# Tuning a nanobody against ribosomal protein S8

The target is protein S8 of the small (30S) ribosomal subunit, from Nanoarchaeota.

Target sequence: MVDIINDFFSHATNCINVGKREVEFNYYNKLLLNILEKLKEYKFVEEYKTEGKKIIARFSEYFNFGKAIHPRYPVSYKELEKYEKRYLPASGFGILLVSTNKGIKTNEECKREKIGGVLVAVVY

The site is mostly loops, with a short helical stretch and two strand residues. The binder is a 113-residue nanobody.

Starting sequence: EVQLVESGGGVVQPGGSLRLSCVASRITFSNRYIAWYRQTPGNQRDWLATILGDGEEFYADSVKGRFTVSRDNAKNTVYLQMNSLRPEDTALYYCRDIHHDYWGQGTLVTVSS

Computed backbone of the complex, before any changes:
């Protein structure tokens, strides 16, 4: 099974670690595009574009780490604090990305809107 | 008030199969993420499987290949097909609407020879 989200974040993290903020990746799906749009909203990504089957994303200085979460645990908005403590380095630092029937949401958006979904990734 | 009701539990021999059903009132399951859990005495509920609004399915490693989740929107029902049952699958099984955190009452599955 190909894990596009994890492969992307592993590649992006490797690029950042060697000083590259423009990350090229040869494969994407709709979920990855939706994640990138949310990361752009939260200023982890400055811009991204697609060129055929490639995606090119420029990461801001605020991006340090990204990782897919597996399995994609079902979470209610009431349970997010448990996962924040498990995955985030400190209270209020970074975001959890949750796939909901209303699109990709962060942990704080899910709590505010009182909706749940499945955990997809952590970014900080 | 929203009610989720599980059914289909019972006693089965090892290697047997059961199909559990989860039916909802006052909400429609279409577009909703529905998950199955199980619980043994003294333990937390363990996640087993999830079906998303678009039909995508996810499974815990412990049940992958043996359990299948499915949805019938016309009957407002989600199913858990359990095959190759083992004594360690003995538990109270719950369905859950993830978005609004509604739980059913549970249905008991006992696997014993």

On the target, the site spans Pro71 to Glu79, Ser99 to Asn101 and Lys114 to Val118. Numbering runs sequentially along each chain, without an antibody scheme. All structures and binding outcomes here are computed, not measured.

Each design makes substitutions in the reference, the best binder so far, which is initially the starting sequence.

## Contacts across the three CDRs

Problem: Binder Leu52 in CDR2 rests against target Val118, and binder Asp101 in CDR3 against target Ser76. Does the nanobody bind better with L52P and D101R?

Solution: No, it is predicted to bind far worse, with no reliable placement on the target. Proline may distort CDR2, or arginine may be repelled by target Lys78.

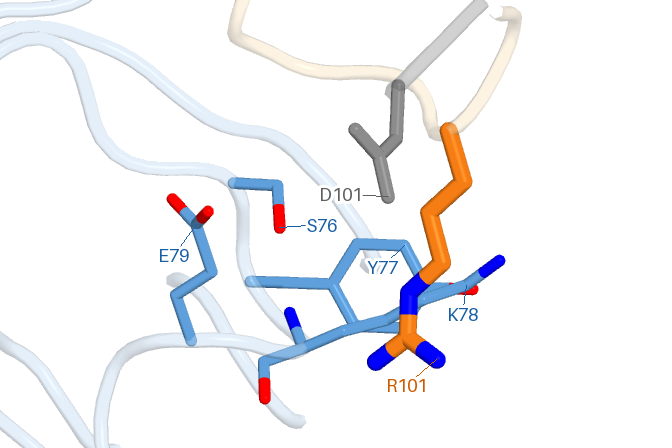
D101R laid onto the reference pose near target Ser76 to Glu79, with the old side chain gray, the new orange and target residues blue. In every panel, a dashed line is a polar contact in that particular model; some don't hold up in repeat predictions, and the text doesn't count them.

Problem: Binder Tyr33 in CDR1 contacts target Ser99 to Asn101, Gly117 and Val118, and hydrogen-bonds to the target's Thr100 backbone. Binder Ile98 in CDR3 meets target Pro74, Val75 and Gly117. What do Y33L and I98S do to the strength of the complex?

Solution: They greatly weaken the modelled complex, leaving its arrangement uncertain. Losing the aromatic ring, the nonpolar contact at 98, or both could be responsible.

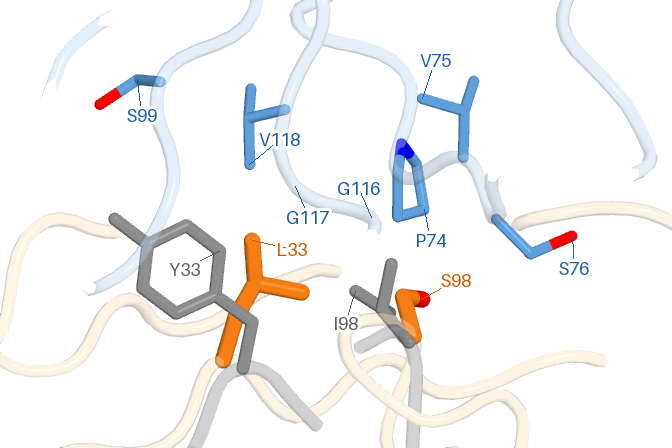
Y33L and I98S with target Pro74 to Ser76, Ser99 and Gly116 to Val118.

Problem: True or false: Y33N and I98V, which alter those same contacts, would cost the nanobody some binding.

Solution: True; predicted binding falls sharply, and no dependable pose emerges. Asparagine, unable to cover tyrosine's surface, seems the likelier cause, though this pair cannot establish that.

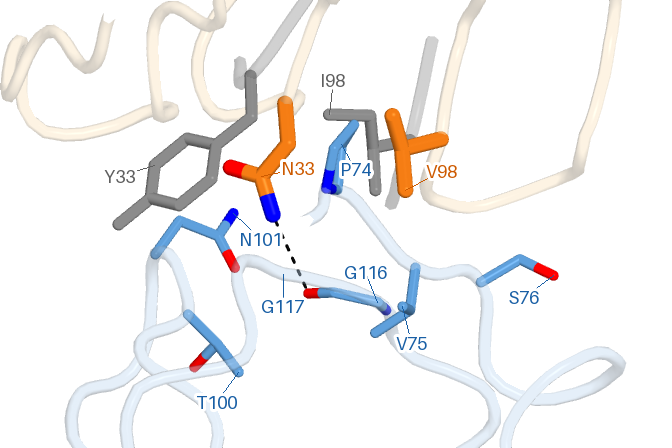
Y33N and I98V with target Pro74 to Ser76, Thr100, Asn101, Gly116 and Gly117.

Problem: What's the verdict on Y33T alone, replacing the ring that lies against target Thr100 and Val118?

Solution: Unfavourable, with weaker predicted binding and an uncertain pose. Threonine keeps a hydroxyl but probably lacks the reach to span both target segments.

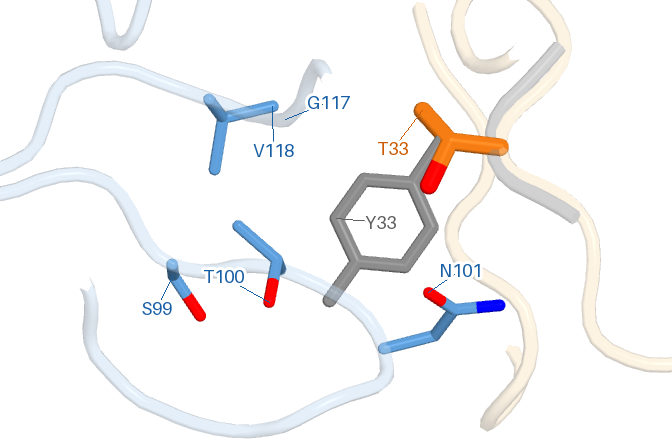
Y33T with target Ser99 to Asn101, Gly117 and Val118.

Problem: Binder Thr50 in CDR2 grazes target Pro74 and Val118, while binder Asp101 contacts target Ser76. Does the nanobody bind better with T50A and D101S?

Solution: No, computed binding is far worse, without a trustworthy pose. Removing a negative charge near target Lys78 may matter, as may shrinking position 50.

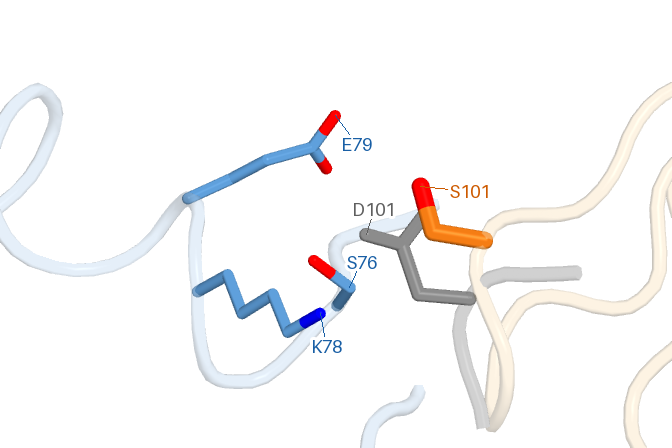
D101S with target Ser76, Lys78 and Glu79.

Problem: Binder Asn31 in CDR1 brushes target Asn101, beside the patch that binder Tyr33 covers. What do N31A and Y33E do to the complex?

Solution: They are predicted to weaken it greatly, and the new contacts cannot be assigned. Partly burying glutamate's charge in place of a ring is plausibly costly, although alanine may contribute.

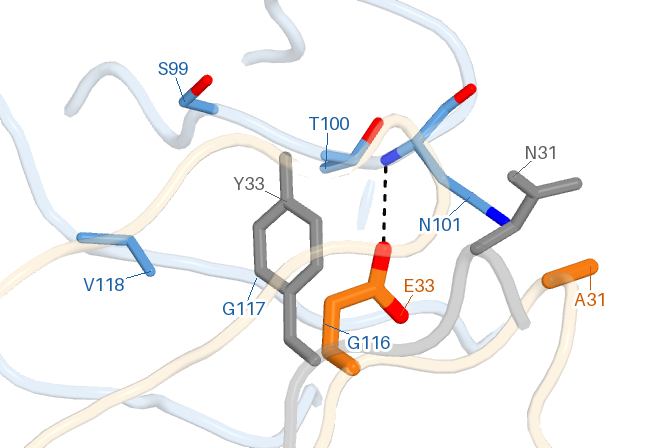
N31A and Y33E with target Ser99 to Asn101 and Gly116 to Val118.

Problem: True or false: N31L, at that light contact with target Asn101, would cost some binding.

Solution: False; predicted binding is retained. Leucine also only skims target Asn101, which gains a hydrogen bond from binder His99. So marginal a position may tolerate either chemistry in this reference.

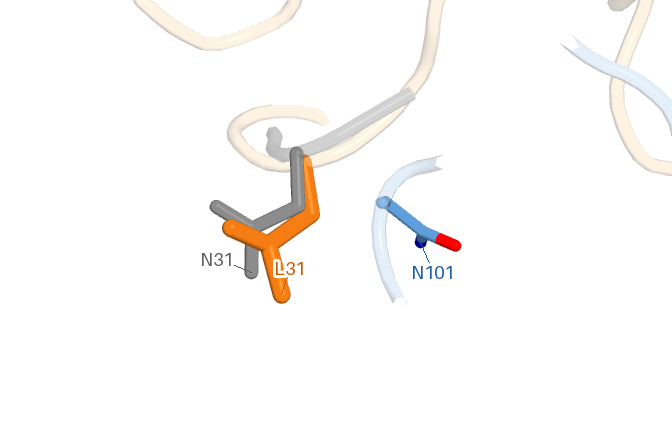
N31L with target Asn101.

## CDR3 and CDR2 along the target's loops

Problem: Binder Ile98 lies against target Pro74, Val75 and Gly117. What's the verdict on I98T?

Solution: Unfavourable: modelled binding weakens and the placement becomes unreliable. Threonine is branched like isoleucine, but its hydroxyl probably suits this nonpolar patch poorly.

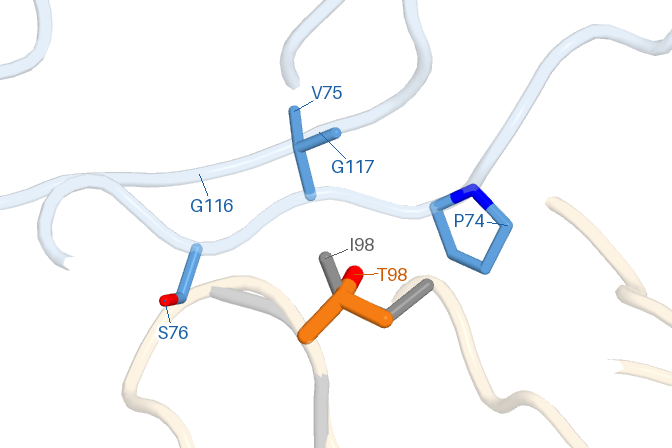
I98T with target Pro74 to Ser76, Gly116 and Gly117.

Problem: Does the nanobody bind better with I98L at the same patch?

Solution: No, the prediction is about the same. Leucine keeps only the contact with target Pro74, while binder Glu56 gains a salt bridge to target Arg72. Nonpolar character may matter more than exact shape.

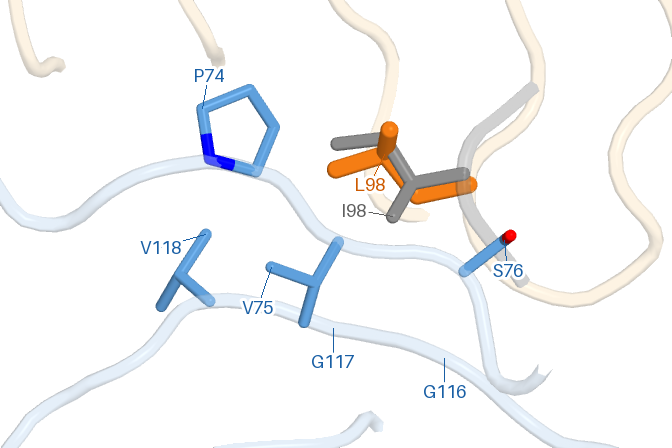
I98L with target Pro74 to Ser76 and Gly116 to Val118.

Problem: In CDR2, binder Leu52 contacts target Val118, and binder Glu56 just reaches target Arg72. What do L52T and E56Q do to the complex?

Solution: They weaken it greatly in the prediction, which yields no convincing pose. Either reduced nonpolar contact or lost attraction to the arginine could explain this.

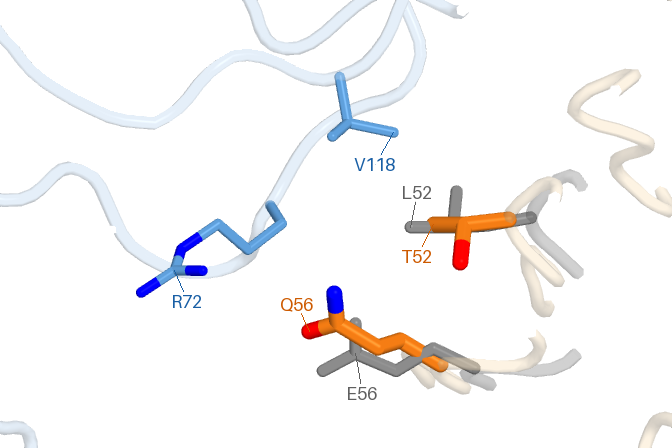
L52T and E56Q with target Arg72 and Val118.

Problem: Binder His99 in CDR3 leans on target Asn101 and shares a backbone-to-backbone hydrogen bond with target Gly116. True or false: H99S would cost some binding.

Solution: False; it gains predicted binding, and H99S enters the reference. Serine keeps the backbone bond but gives up the contact with target Asn101. Perhaps a smaller side chain lets the loop settle more easily.

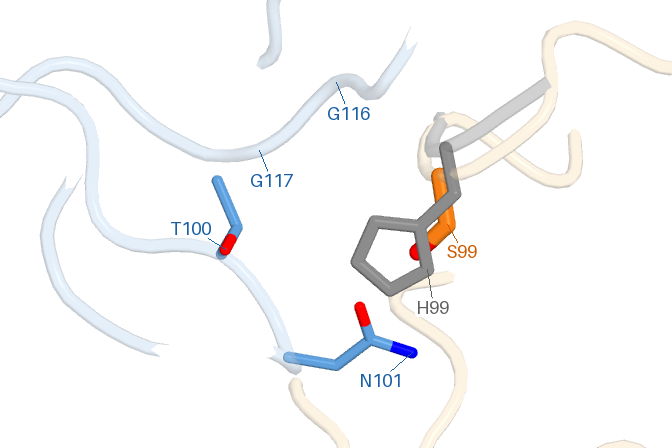
H99S with target Thr100, Asn101, Gly116 and Gly117.

## Around target Arg72 and Asn101

Problem: Binder Phe58 in CDR2 lies against target Arg72, while binder His100 in CDR3 has no lasting target contact. What's the verdict on F58Y with H100D?

Solution: Favourable: computed binding improves, and both carry forward. Tyrosine keeps the arginine contact, aspartate finds no steady partner, and binder Ile98 gains contact with target Gly116. A more polar ring might suit arginine, or CDR3 might shift; neither substitution can be credited alone.

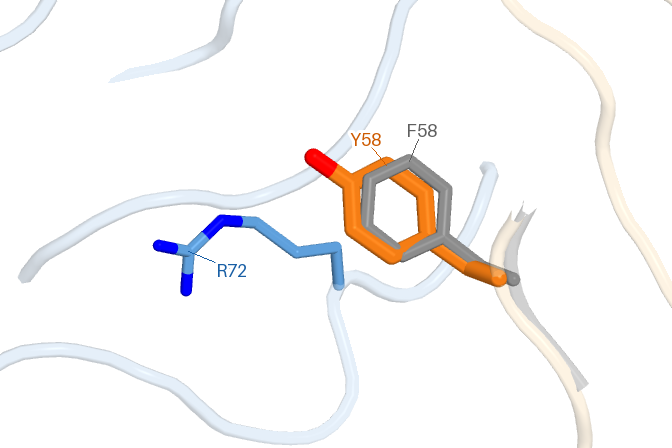
F58Y with target Arg72.

Problem: Binder Arg32 in CDR1 only grazes target Asn101. Does the nanobody bind better with R32K?

Solution: Yes, it is predicted to bind far better, and this becomes the reference. Lysine keeps the positive charge and the same faint touch, so the contacts do not explain the gain.

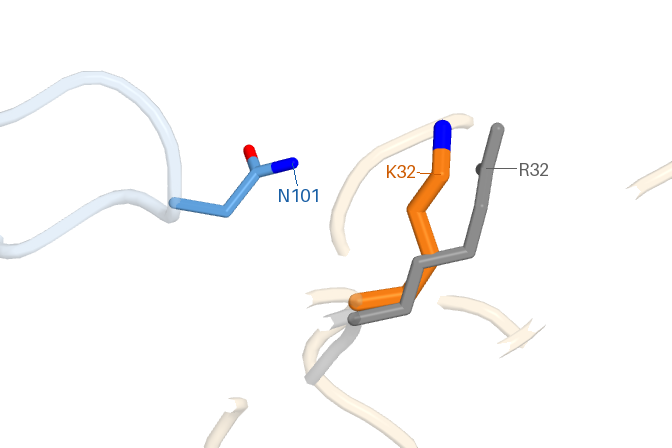
R32K with target Asn101.

Problem: Binder Tyr58 now rests on target Arg72. What does Y58W do to the strength of the complex?

Solution: It weakens the modelled complex. Tryptophan still meets the arginine, but its larger ring system may fit less comfortably.

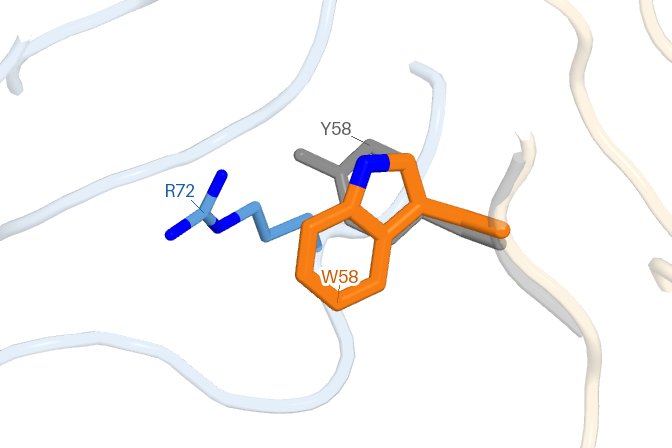
Y58W with target Arg72.

Problem: Binder Lys32 brushes target Asn101, and binder Ile98 contacts target Pro74, Gly116 and Gly117. True or false: K32Q with I98L would cost some binding.

Solution: True, predicted binding drops. Glutamine hydrogen-bonds to target Asn101, but leucine touches only target Pro74, which loses its contact with binder Ala35. Since I98L is neutral in the starting design, losing lysine is the likelier cause, though the reference has changed.

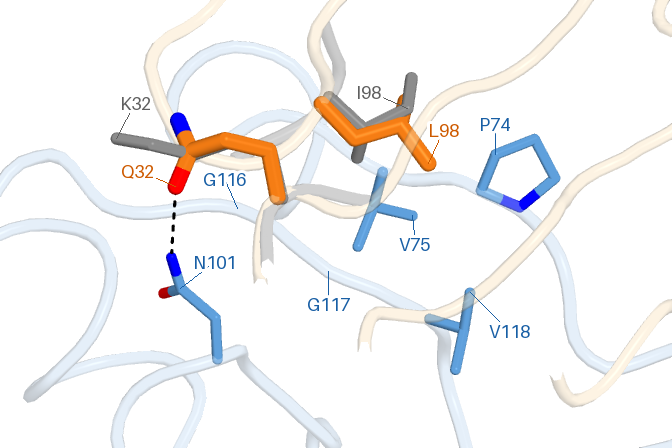
K32Q and I98L with target Pro74, Val75, Asn101 and Gly116 to Val118.

## From the target's helix to the interface edge

Problem: Binder Arg96 in CDR3 hydrogen-bonds to target Ser76 and forms a salt bridge with target Glu79 in the helix. What's the verdict on R96E?

Solution: Unfavourable, with far weaker predicted binding. Both bonds vanish, and glutamate scarcely reaches target Ser76, which also loses its contact with binder Asp101. The reversed charge probably repels target Glu79.

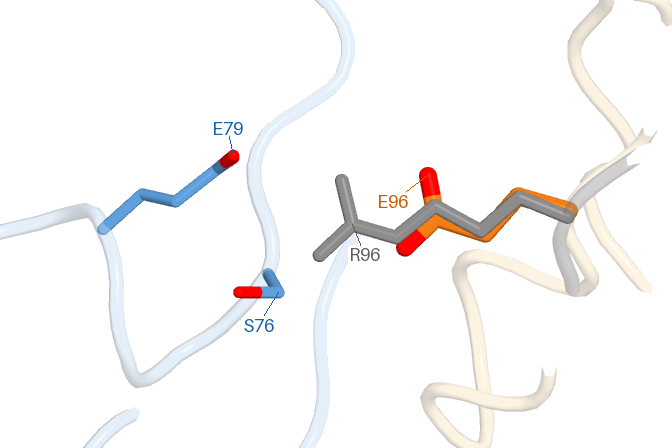
R96E with target Ser76 and Glu79.

Problem: Binder Ile98 sits on target Pro74, Gly116 and Gly117. Does the nanobody bind better with I98V?

Solution: No, computed binding is about the same. Valine contacts target Pro74, Val75 and Gly117, apparently supplying enough nonpolar surface. This also points toward Y33N as the trouble in the earlier pairing.

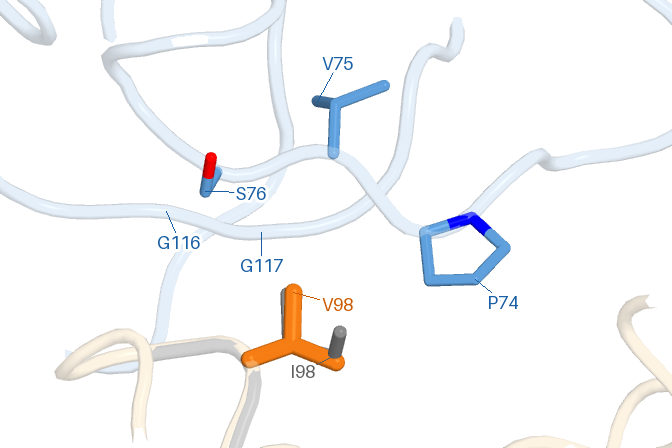
I98V with target Pro74 to Ser76, Gly116 and Gly117.

Problem: Binder Asn31 still skims target Asn101. What does N31L do to the complex in the current reference?

Solution: It weakens predicted binding this time. Leucine makes the same slight contact, which leaves the loss unexplained. Tolerance in one background need not transfer to another.

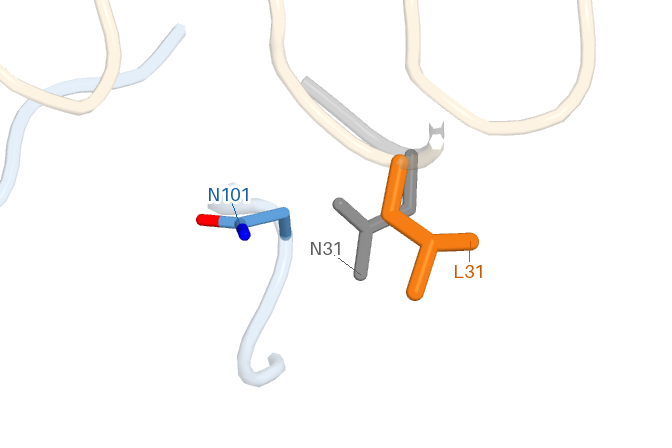
N31L with target Asn101.

Problem: Binder Asp54 in CDR2 makes no consistent target contact. True or false: D54N would cost some binding.

Solution: False; binding is expected to be retained, and the reference stands. Asparagine likewise has no steady partner, suggesting that this charge matters little.

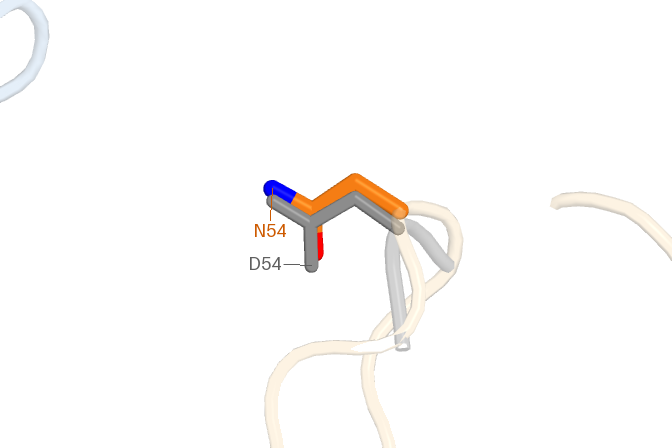
D54N, with no target residue near enough to draw.

## The whole interface

The best design carries R32K, F58Y, H99S and H100D. It is predicted to bind far better than the start, with a confidently modelled interface.

Final sequence: EVQLVESGGGVVQPGGSLRLSCVASRITFSNKYIAWYRQTPGNQRDWLATILGDGEEYYADSVKGRFTVSRDNAKNTVYLQMNSLRPEDTALYYCRDISDDYWGQGTLVTVSS

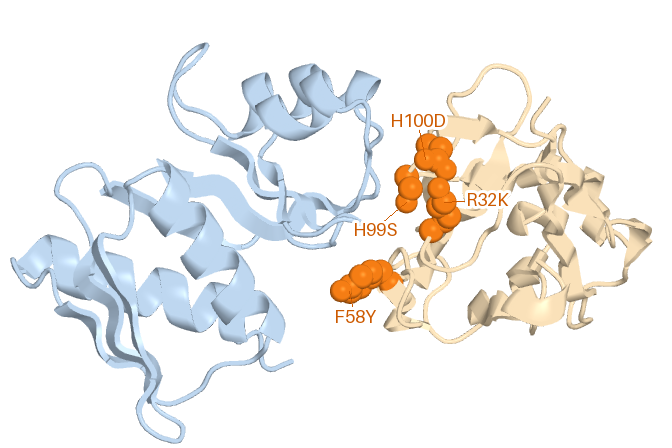
The final complex, with the target pale blue, the binder pale orange and side chains that differ from the start as orange spheres.

The predictions favour keeping binder Tyr33, which spans two target segments and hydrogen-bonds to target Ser99 and the Thr100 backbone. They favour a nonpolar side chain at binder position 98, joining binder Ala35 and Trp47 around target Pro74. At the helix, charges are complementary: binder Arg96 pairs with target Glu79, and binder Asp101 with target Lys78.

Elsewhere on the binder, they favour lysine at 32, asparagine at 31, a small serine at 99 and a single aromatic ring at 58. Binder Leu52, covering target Val118, looks worth keeping, though like binder Asp100 and Asp101 it is never tested alone.

The predictions argue against smaller nonaromatic residues at binder position 33, polar ones at 98, a negative charge at 96 and tryptophan at 58.